Researcher: The target is a PIN domain-containing protein from Euryarchaeota, possibly just one domain of it, and the binder is an 81-residue minibinder.

Target sequence: MKLVLDTNILFSALIAGGKTRKLIITGNHDLHAPEYTFTELENHQDEIEKKTKLDKSDLQLLLNIILEQINITPKPEFENQLPKAEKTMGEVDPDDVPFLALALHLKADIWSDDKHFQKQGKVNVWKTPELIKHLNIK

Starting binder: SKREKAARKLEQIYKKMDILFSLLFQFMRSVEEDEDDEDDDDDDDDDRRARRRRKREIYEELKDLLPEKYRQQIRRVFRML

Computed backbone of the complex, before any changes:
């Protein structure tokens, strides 16, 4: 199963941990995120640091461990899907466009708890409880 | 050949294990350093204690999850042979 993660899934794995972190680390899934993910992580770094209650060096260690489980895809590999993704998601949430474009490119599903992705019909979207139930993770 | 493909997959798994266990070891040392510093602090700060507990909990979870993942990947490669 190929999955494109939105950035809020990564925030949940870093901040709350729980089943989201476990699913990323132990899952036998082909996990992907666009290069744009680094931009969103940088934009929210102070919030993540405060909420995780980790200093910068420990947060970077945790982030590196989690990111080793994920294939980061450079923009040139999926940029030919950006026009279609922009048409589909551009007015709903422009920040979701790279994630939809990558999912179209990979023929992958999206892993997201965000309602914005539910407003499109181009790719399947899995919320975390649905994904846990489908994979029978305890 | 099947044997050559399996050897390449194992090499990739071990290279990733080296990276991840190095990161996990660094995290472990950070946990140990925080616990050693407790003797130099005469304040009972609940927030600082919560941070130490959280770092320890994260480390213990990762210590359990990461080796099992790679054990399964290695087992899968040998089943291909």
């Amino acid at each position: 199963m190929k999955l494109v993660l939105d950035t809020n899934i990564l925030f949940s794995a870093l901040i709350a941990g729980g089943k989201t972190r476990k699913l990323i680390i132990t899952g036998n899934h082909d996990l992907h995120a666009p290069e744009y993910t680094f931009t969103e992580l940088e934009n929210h770094q102070d919030e993540i640091e405060k909420k995780t209650k980790l200093d910068k060096s420990d947060l970077q260690l945790l982030l590196n461990i989690i990111l080793e489980q994920i294939n980061i895809t450079p923009k040139p590999e999926f940029e030919n899907q950006l026009p279609k993704a922009e048409k589909t998601m551009g007015e709903v949430d422009p920040d979701d466009v790279p994630f939809l474009a990558l999912a179209l490119h990979l023929k992958a599903d999206i892993w997201s708890d965000d309602k914005h992705f539910q407003k499109q019909g181009k790719v399947n979207v899995w919320k975390t409880p649905e994904l846990i139930k489908h994979l029978n993770i305890k | 050949s099947k044997r050559e493909k399996a050897a390449r997959k194992l090499e990739q798994i071990y290279k990733k294990m080296d990276i991840l266990f190095s990161l996990l070891f660094q995290f472990m040392r950070s946990v140990e350093e925080d616990e050693d510093d407790e003797d130099d602090d005469d304040d009972d700060d609940d927030d600082r204690r919560a941070r130490r507990r959280r770092k320890r909990e994260i480390y213990e979870e990762l210590k359990d999850l990461l080796p099992e993942k790679y054990r399964q990947q290695i087992r899968r490669v040998f089943r291909m042979l």

Where does the binder sit?

Modeller: On a mostly helical patch, where target Ile25, Leu61, Leu62 and Ile65 offer hydrophobic surface and Arg21, Asp58 and Glu68 supply charges. Binder helix 1 contributes positions 16 to 30, and helix 2 positions 51 to 69. All structures and binding changes here are computed, not measured in a lab.

Researcher: I'll compare each design with the reference, the best so far, initially the starting binder. In helix 1, binder Lys16 hydrogen-bonds to the backbone of target Glu68; in helix 2, Ile58 rests on target Leu54 and Leu62. Does K16S+I58V sacrifice binding strength?

Modeller: Yes, predicted strength falls sharply, and no reliable pose emerges. Serine may be too short to reach target Glu68, but valine also trims a hydrophobic contact, so either could be responsible.

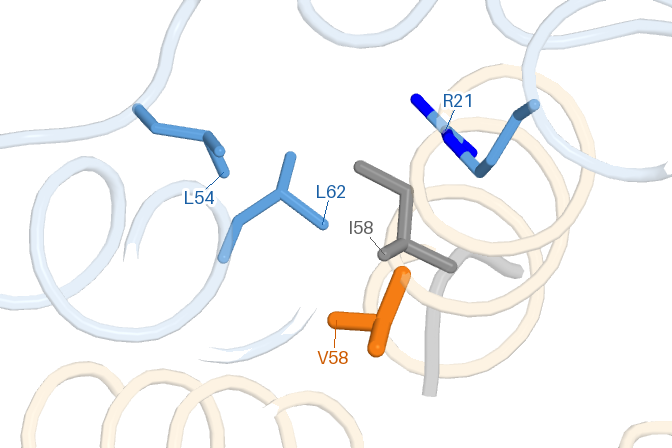
I58V overlaid on the earlier pose near target Arg21, Leu54 and Leu62, with the old side chain gray, the new orange and target residues blue. Only one of the repeated predictions is pictured each time, with dashes for its possible hydrogen bonds; the text goes by what most predictions agree on, which may be fewer bonds.

Researcher: Binder Glu61 forms a salt bridge with target Arg21, while Lys69 hydrogen-bonds to target Gln69 and the Ile25 backbone. True or false: E61A+K69P favors binding.

Modeller: False; predicted binding is much weaker, with no trustworthy pose. Alanine cannot pair with arginine, and proline probably distorts helix 2.

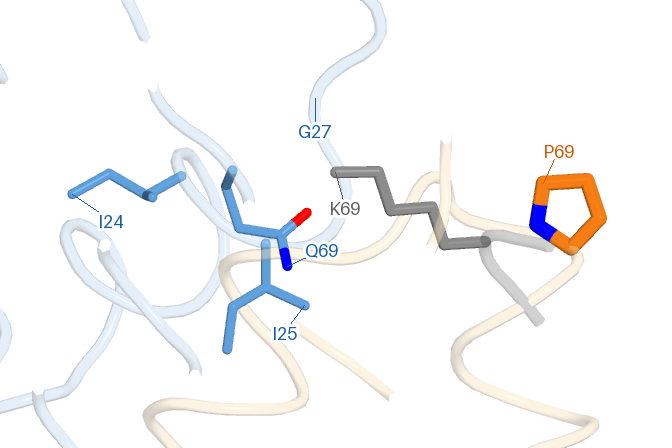
K69P overlaid on the earlier pose near target Ile25 and Gln69.

Researcher: Binder Leu20 lies against target Ile65 and Glu68, and Phe27 against Asp58 and Leu61. Does L20Y+F27Y leave binding intact?

Modeller: No, it impairs modelled binding. Both tyrosines keep those partners, but binder Lys16 trades its backbone hydrogen bond for a salt bridge, and Ile19 leaves target Glu68. The added bulk may nudge helix 1 aside.

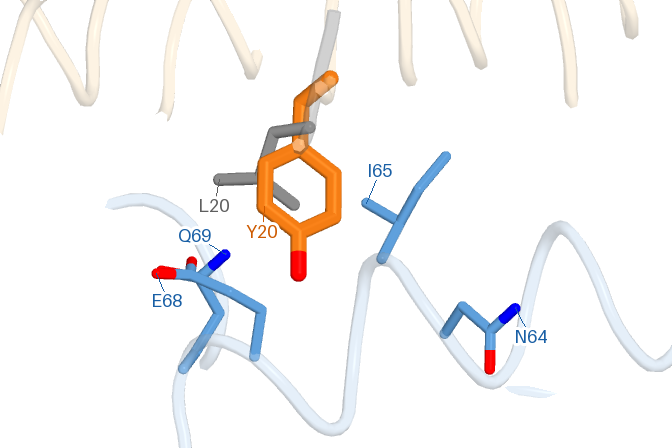
L20Y beside target Ile65 and Glu68.

Researcher: Binder Leu65 nestles against target Lys22, Ile25 and Thr26; Asp47 grazes target Lys53, and Gln72 grazes Asn28. Does D47V+L65I+Q72R improve affinity?

Modeller: No, predicted affinity drops. Binder Ile65 misses target Lys22, Val47 has no lasting contact, and Arg72 only skims the surface. Isoleucine's branch near the backbone may fit less well, though that mutation isn't isolated.

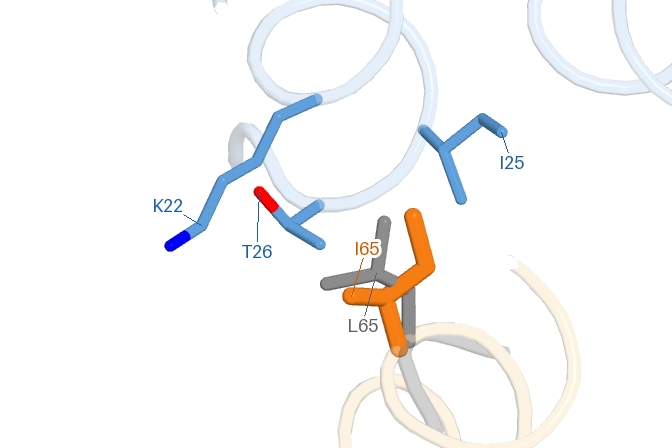
L65I beside target Lys22, Ile25 and Thr26.

Researcher: Binder Ile58 touches target Leu54 and Leu62, and Lys69 holds target Ile25 and Gln69. Is it true that I58L+K69N leaves binding unaffected?

Modeller: Yes, predicted binding is essentially unchanged, so the reference stays. Leucine keeps both contacts and asparagine both hydrogen bonds, suggesting that position 69 can manage without a positive charge.

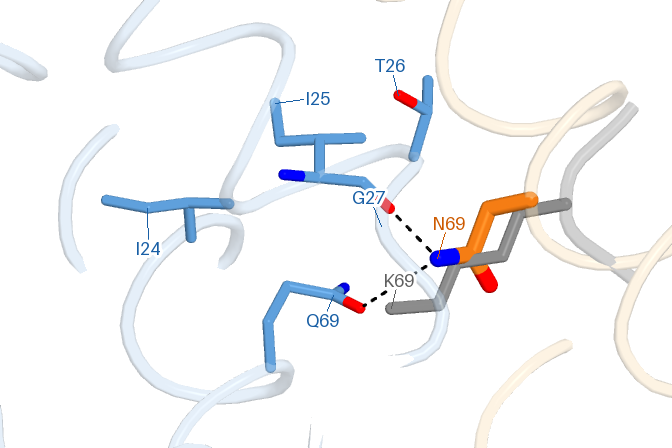
K69N beside target Ile25 and Gln69.

Researcher: In helix 2, binder Asp46 and Ala50 have no lasting target contact, and Tyr70 just brushes target Gln69. Does D46E+A50Q+Y70F sacrifice binding strength?

Modeller: No, predicted strength improves, and this becomes the reference. Binder Gln50 grazes target Lys53, Glu46 and Phe70 make no lasting contact, and Lys69 now also leans on target Gln69. These small shifts don't explain the gain; glutamate may suit the helix better than aspartate.

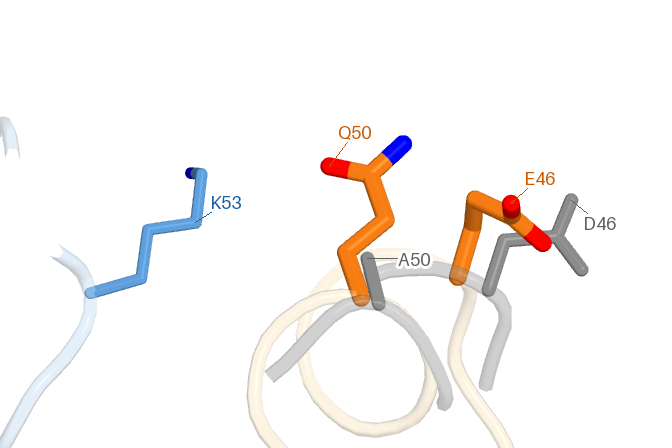
A50Q and D46E, shown with target Lys53.

Researcher: Binder Lys55 forms a salt bridge with target Asp58, and in this reference Arg76 hydrogen-bonds to target Asn28. True or false: K55Q+R76T favors binding.

Modeller: False; it is predicted to disfavor binding. Glutamine still hydrogen-bonds to target Asp58, but threonine loses Asn28. A neutral hydrogen bond probably substitutes only partly for the charge pair.

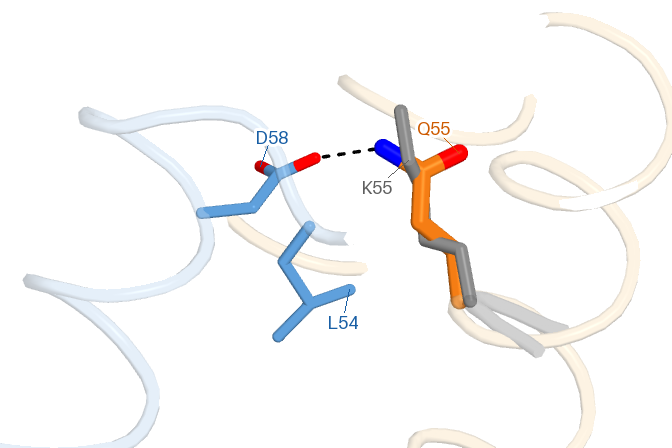
K55Q beside target Leu54 and Asp58.

Researcher: Binder Leu23 sits on target Asn64 and Ile65, Gln26 on Leu61, and Lys69 on Ile25 and Gln69. Does L23F+Q26N+K69E leave binding intact?

Modeller: No, computed binding suffers. Binder Phe23 and Asn26 keep their partners, but Glu69 loses the hydrogen bond to target Gln69, and Lys16 and Arg76 each lose one too. Those losses plausibly outweigh a new bond from binder Gln50 to target Lys53.

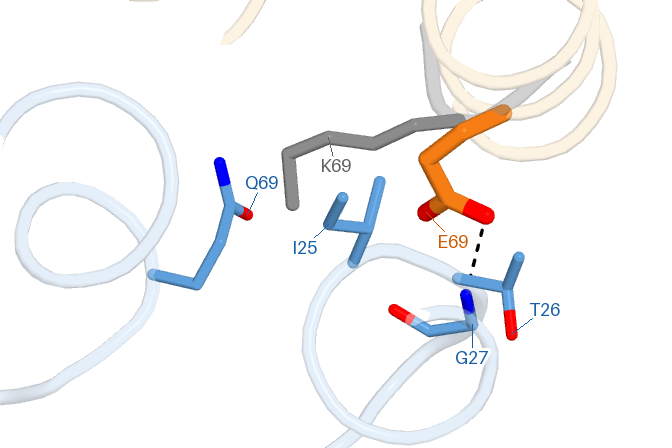
K69E beside target Ile25, Thr26 and Gln69.

Researcher: Binder Lys16 grips target Glu68, Leu23 covers target Asn64 and Ile65, and Leu24 brushes Ile65. Does K16A+L23S+L24Q improve affinity?

Modeller: No, predicted affinity drops steeply, without a dependable pose. Removing a charge pair while making two leucines polar probably strips helix 1 of much of its hold.

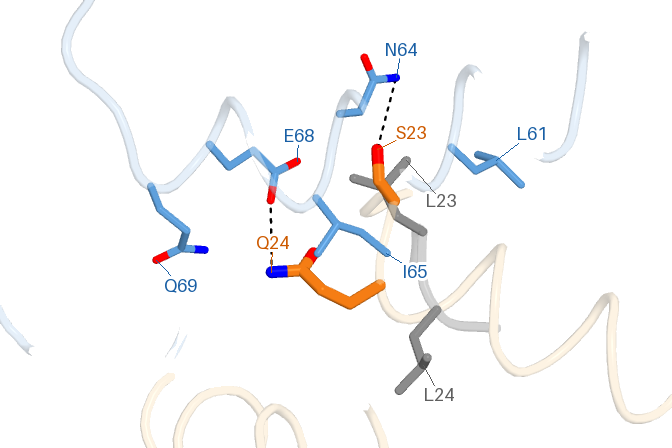
L23S and L24Q near target Asn64, Ile65 and Glu68.

Researcher: Binder Leu20 and Leu23 share target Ile65, while Lys69 hydrogen-bonds to target Gln69. Is it true that L20I+L23V+K69F leaves binding unaffected?

Modeller: No, modelled binding falls a long way. Binder Ile20 loses steady contact, Val23 swaps target Asn64 for Leu61, and Phe69 keeps only Ile25. Hydrophobicity alone seems insufficient: shape and hydrogen bonding probably matter too.

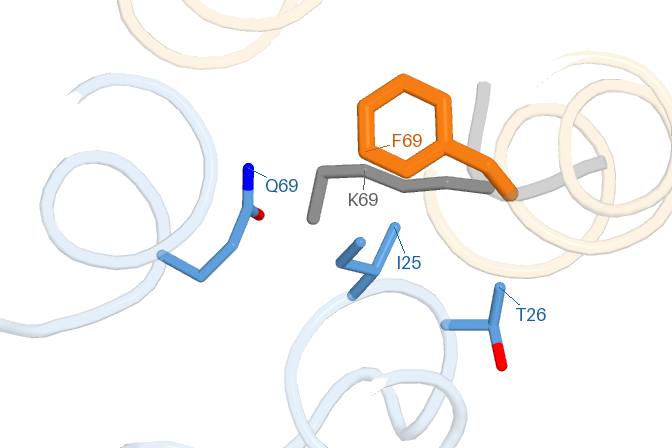
K69F beside target Ile25, Thr26 and Gln69.

Researcher: Binder Arg53 has no lasting target contact, and Ile58 meets target Leu54 and Leu62. Does R53I+I58V sacrifice binding strength?

Modeller: No, predicted strength improves, making this the reference. Binder Val58 keeps only target Leu62, and Ile53 stays off the target, so contacts don't explain the gain. Valine's acceptability here points toward K16S as the earlier problem, although the background differs.

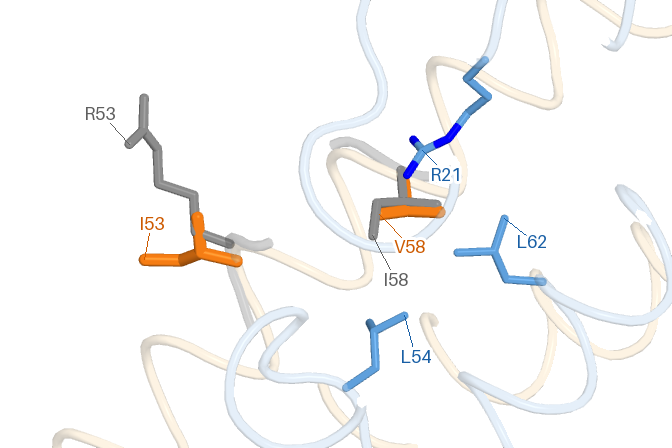
I58V and R53I, shown with target Arg21, Leu54 and Leu62.

Researcher: Binder Phe27 spans target Asp58 and Leu61, and Lys69 contacts target Ile25 and Gln69. True or false: F27I+K69R favors binding.

Modeller: False; predicted binding weakens. Arginine keeps lysine's contacts and adds a hydrogen bond to the target Ile25 backbone, whereas isoleucine loses Asp58. That makes the missing ring the likelier cause.

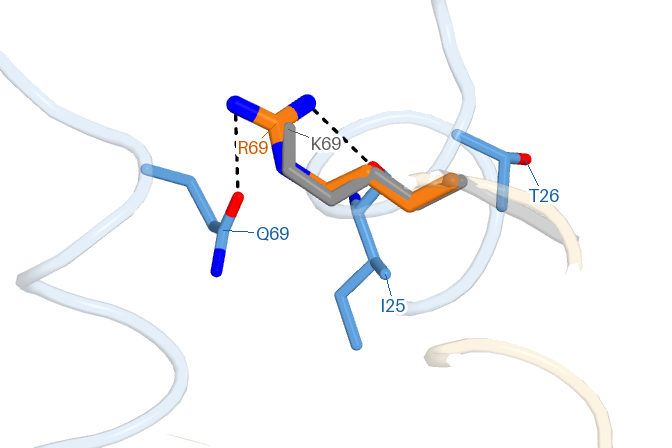
K69R beside target Ile25, Thr26 and Gln69.

Researcher: Binder Phe27 covers target Asp58 and Leu61; Arg51 only skims target Lys53, and Gln72 Thr26. Does F27Y+R51Q+Q72H leave binding intact?

Modeller: No, modelled binding is badly impaired and the pose is uncertain. Both designs with binder Tyr27 fall behind, so its hydroxyl may be unwelcome, but neither tests it alone.

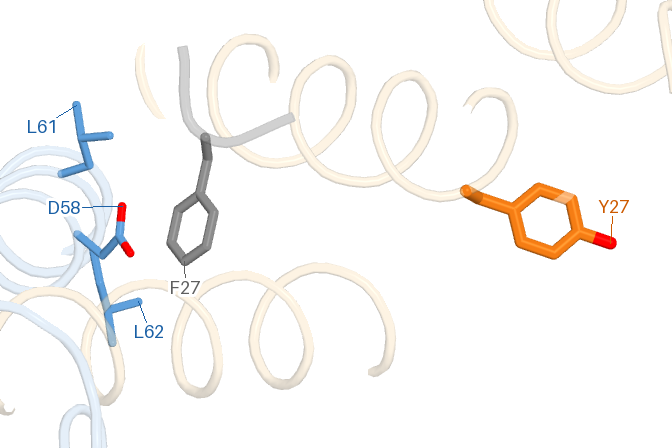
F27Y overlaid on the earlier pose near target Asp58, Leu61 and Leu62.

Researcher: Binder Phe27 and Lys55 both touch target Asp58, the lysine through a salt bridge, and Gln72 brushes target Thr26. Does F27L+K55L+Q72G improve affinity?

Modeller: No, predicted affinity drops greatly. Binder Leu27 reaches only target Leu61, Gly72 has no lasting contact, and Leu55 lies against target Leu54 and Asp58 without balancing the charge. Binder Asp34 also comes close to that aspartate, probably adding repulsion.

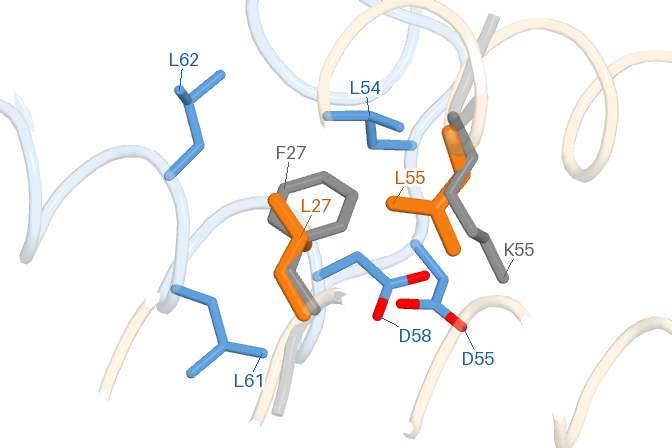
K55L and F27L near target Leu54, Asp58 and Leu61.

Researcher: Again binder Lys55 pairs with target Asp58, and Gln72 grazes target Thr26. Is it true that K55L+Q72F leaves binding unaffected?

Modeller: No, predicted binding plunges, leaving no credible pose. Binder Phe27 is retained this time, which strengthens the suspicion that the lost salt bridge matters, though position 72 changes in both designs.

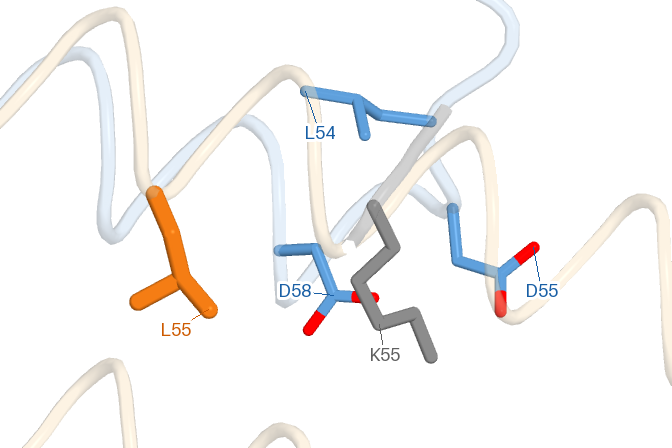
K55L overlaid on the earlier pose near target Leu54, Asp55 and Asp58.

Researcher: Binder Lys55 pairs with target Asp58, Leu65 meets target Lys22, Ile25 and Thr26, and binder Glu68 touches Thr26. Does K55E+L65K+E68P sacrifice binding strength?

Modeller: Yes, heavily in the prediction, and no pose is reliable. Glutamate would face target Asp58 and lysine target Lys22, both like-charge pairings, while proline could kink helix 2.

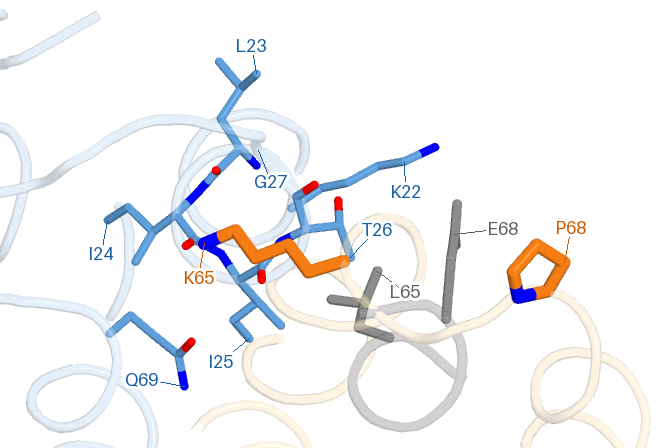
L65K and E68P overlaid on the earlier pose near target Lys22, Ile25 and Thr26.

Researcher: Binder Leu62 fits against target Leu62 and Ile65, and binder Leu65 against target Lys22, Ile25 and Thr26. True or false: L62F+L65I favors binding.

Modeller: False; predicted binding is far poorer, with no convincing pose. The ring may crowd the middle of the interface, and L65I has already appeared in a weaker design.

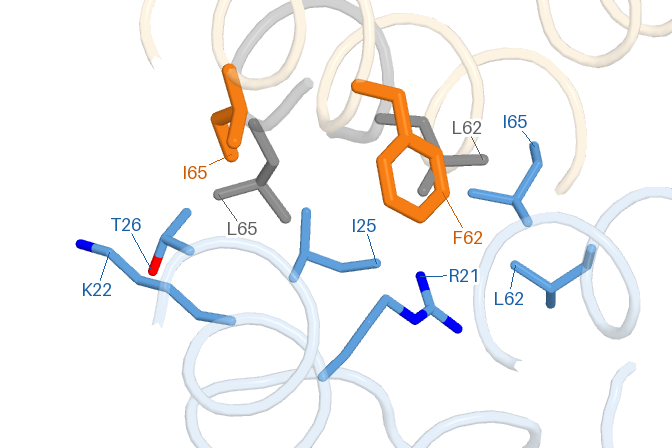
L62F and L65I near target Ile25, Leu62 and Ile65.

Researcher: Binder Lys55 has its salt bridge to target Asp58, while Arg76 now has no lasting target contact. Does K55F+R76L leave binding intact?

Modeller: No, computed binding is severely impaired and the pose unresolved. A ring cannot balance target Asp58, which is the likelier cause given how little binder Arg76 touches.

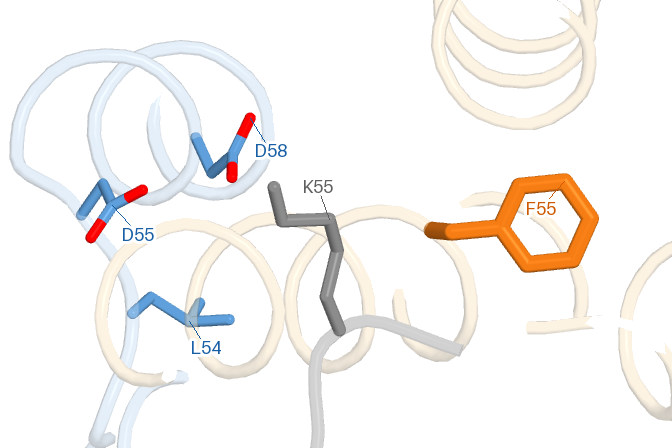
K55F overlaid on the earlier pose near target Leu54, Asp55 and Asp58.

Researcher: Which design comes out best overall?

Modeller: The one carrying D46E+A50Q+R53I+I58V+Y70F. Its predicted binding is far better than the starting binder's, and its modelled interface is confident.

Final binder: SKREKAARKLEQIYKKMDILFSLLFQFMRSVEEDEDDEDDDDDDDEDRRQRRIRKREVYEELKDLLPEKFRQQIRRVFRML

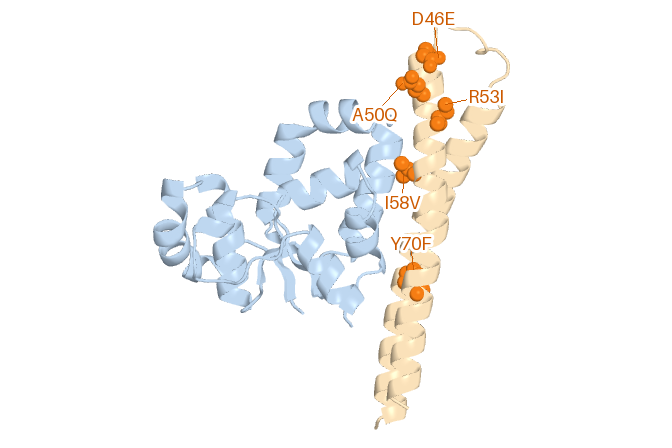
The final complex, with the target pale blue, the binder pale orange and side chains that differ from the start as orange spheres.

Researcher: What does this target want from a binder?

Modeller: The predictions favor a hydrophobic center with polar anchors around it, though every design combines mutations, so individual preferences are inferred. On the binder, they favor leucines at 20, 23 and 62 around target Ile65, leucine at 65 against target Ile25, and phenylalanine at 27 over target Leu61. Position 58 accepts valine, isoleucine or leucine against target Leu62.

For anchors, they favor binder Lys55 opposite target Asp58, Lys16 opposite Glu68, and Glu61 opposite Arg21. Binder position 69 suits a side chain that hydrogen-bonds to target Gln69, such as lysine or asparagine.

They argue against prolines in helix 2, like charges facing each other, and reshaping the central leucines or Phe27. Above all, every design replacing binder Lys55 loses predicted affinity. The predicted gains come mostly with changes at positions that have little target contact, leaving the anchors in place.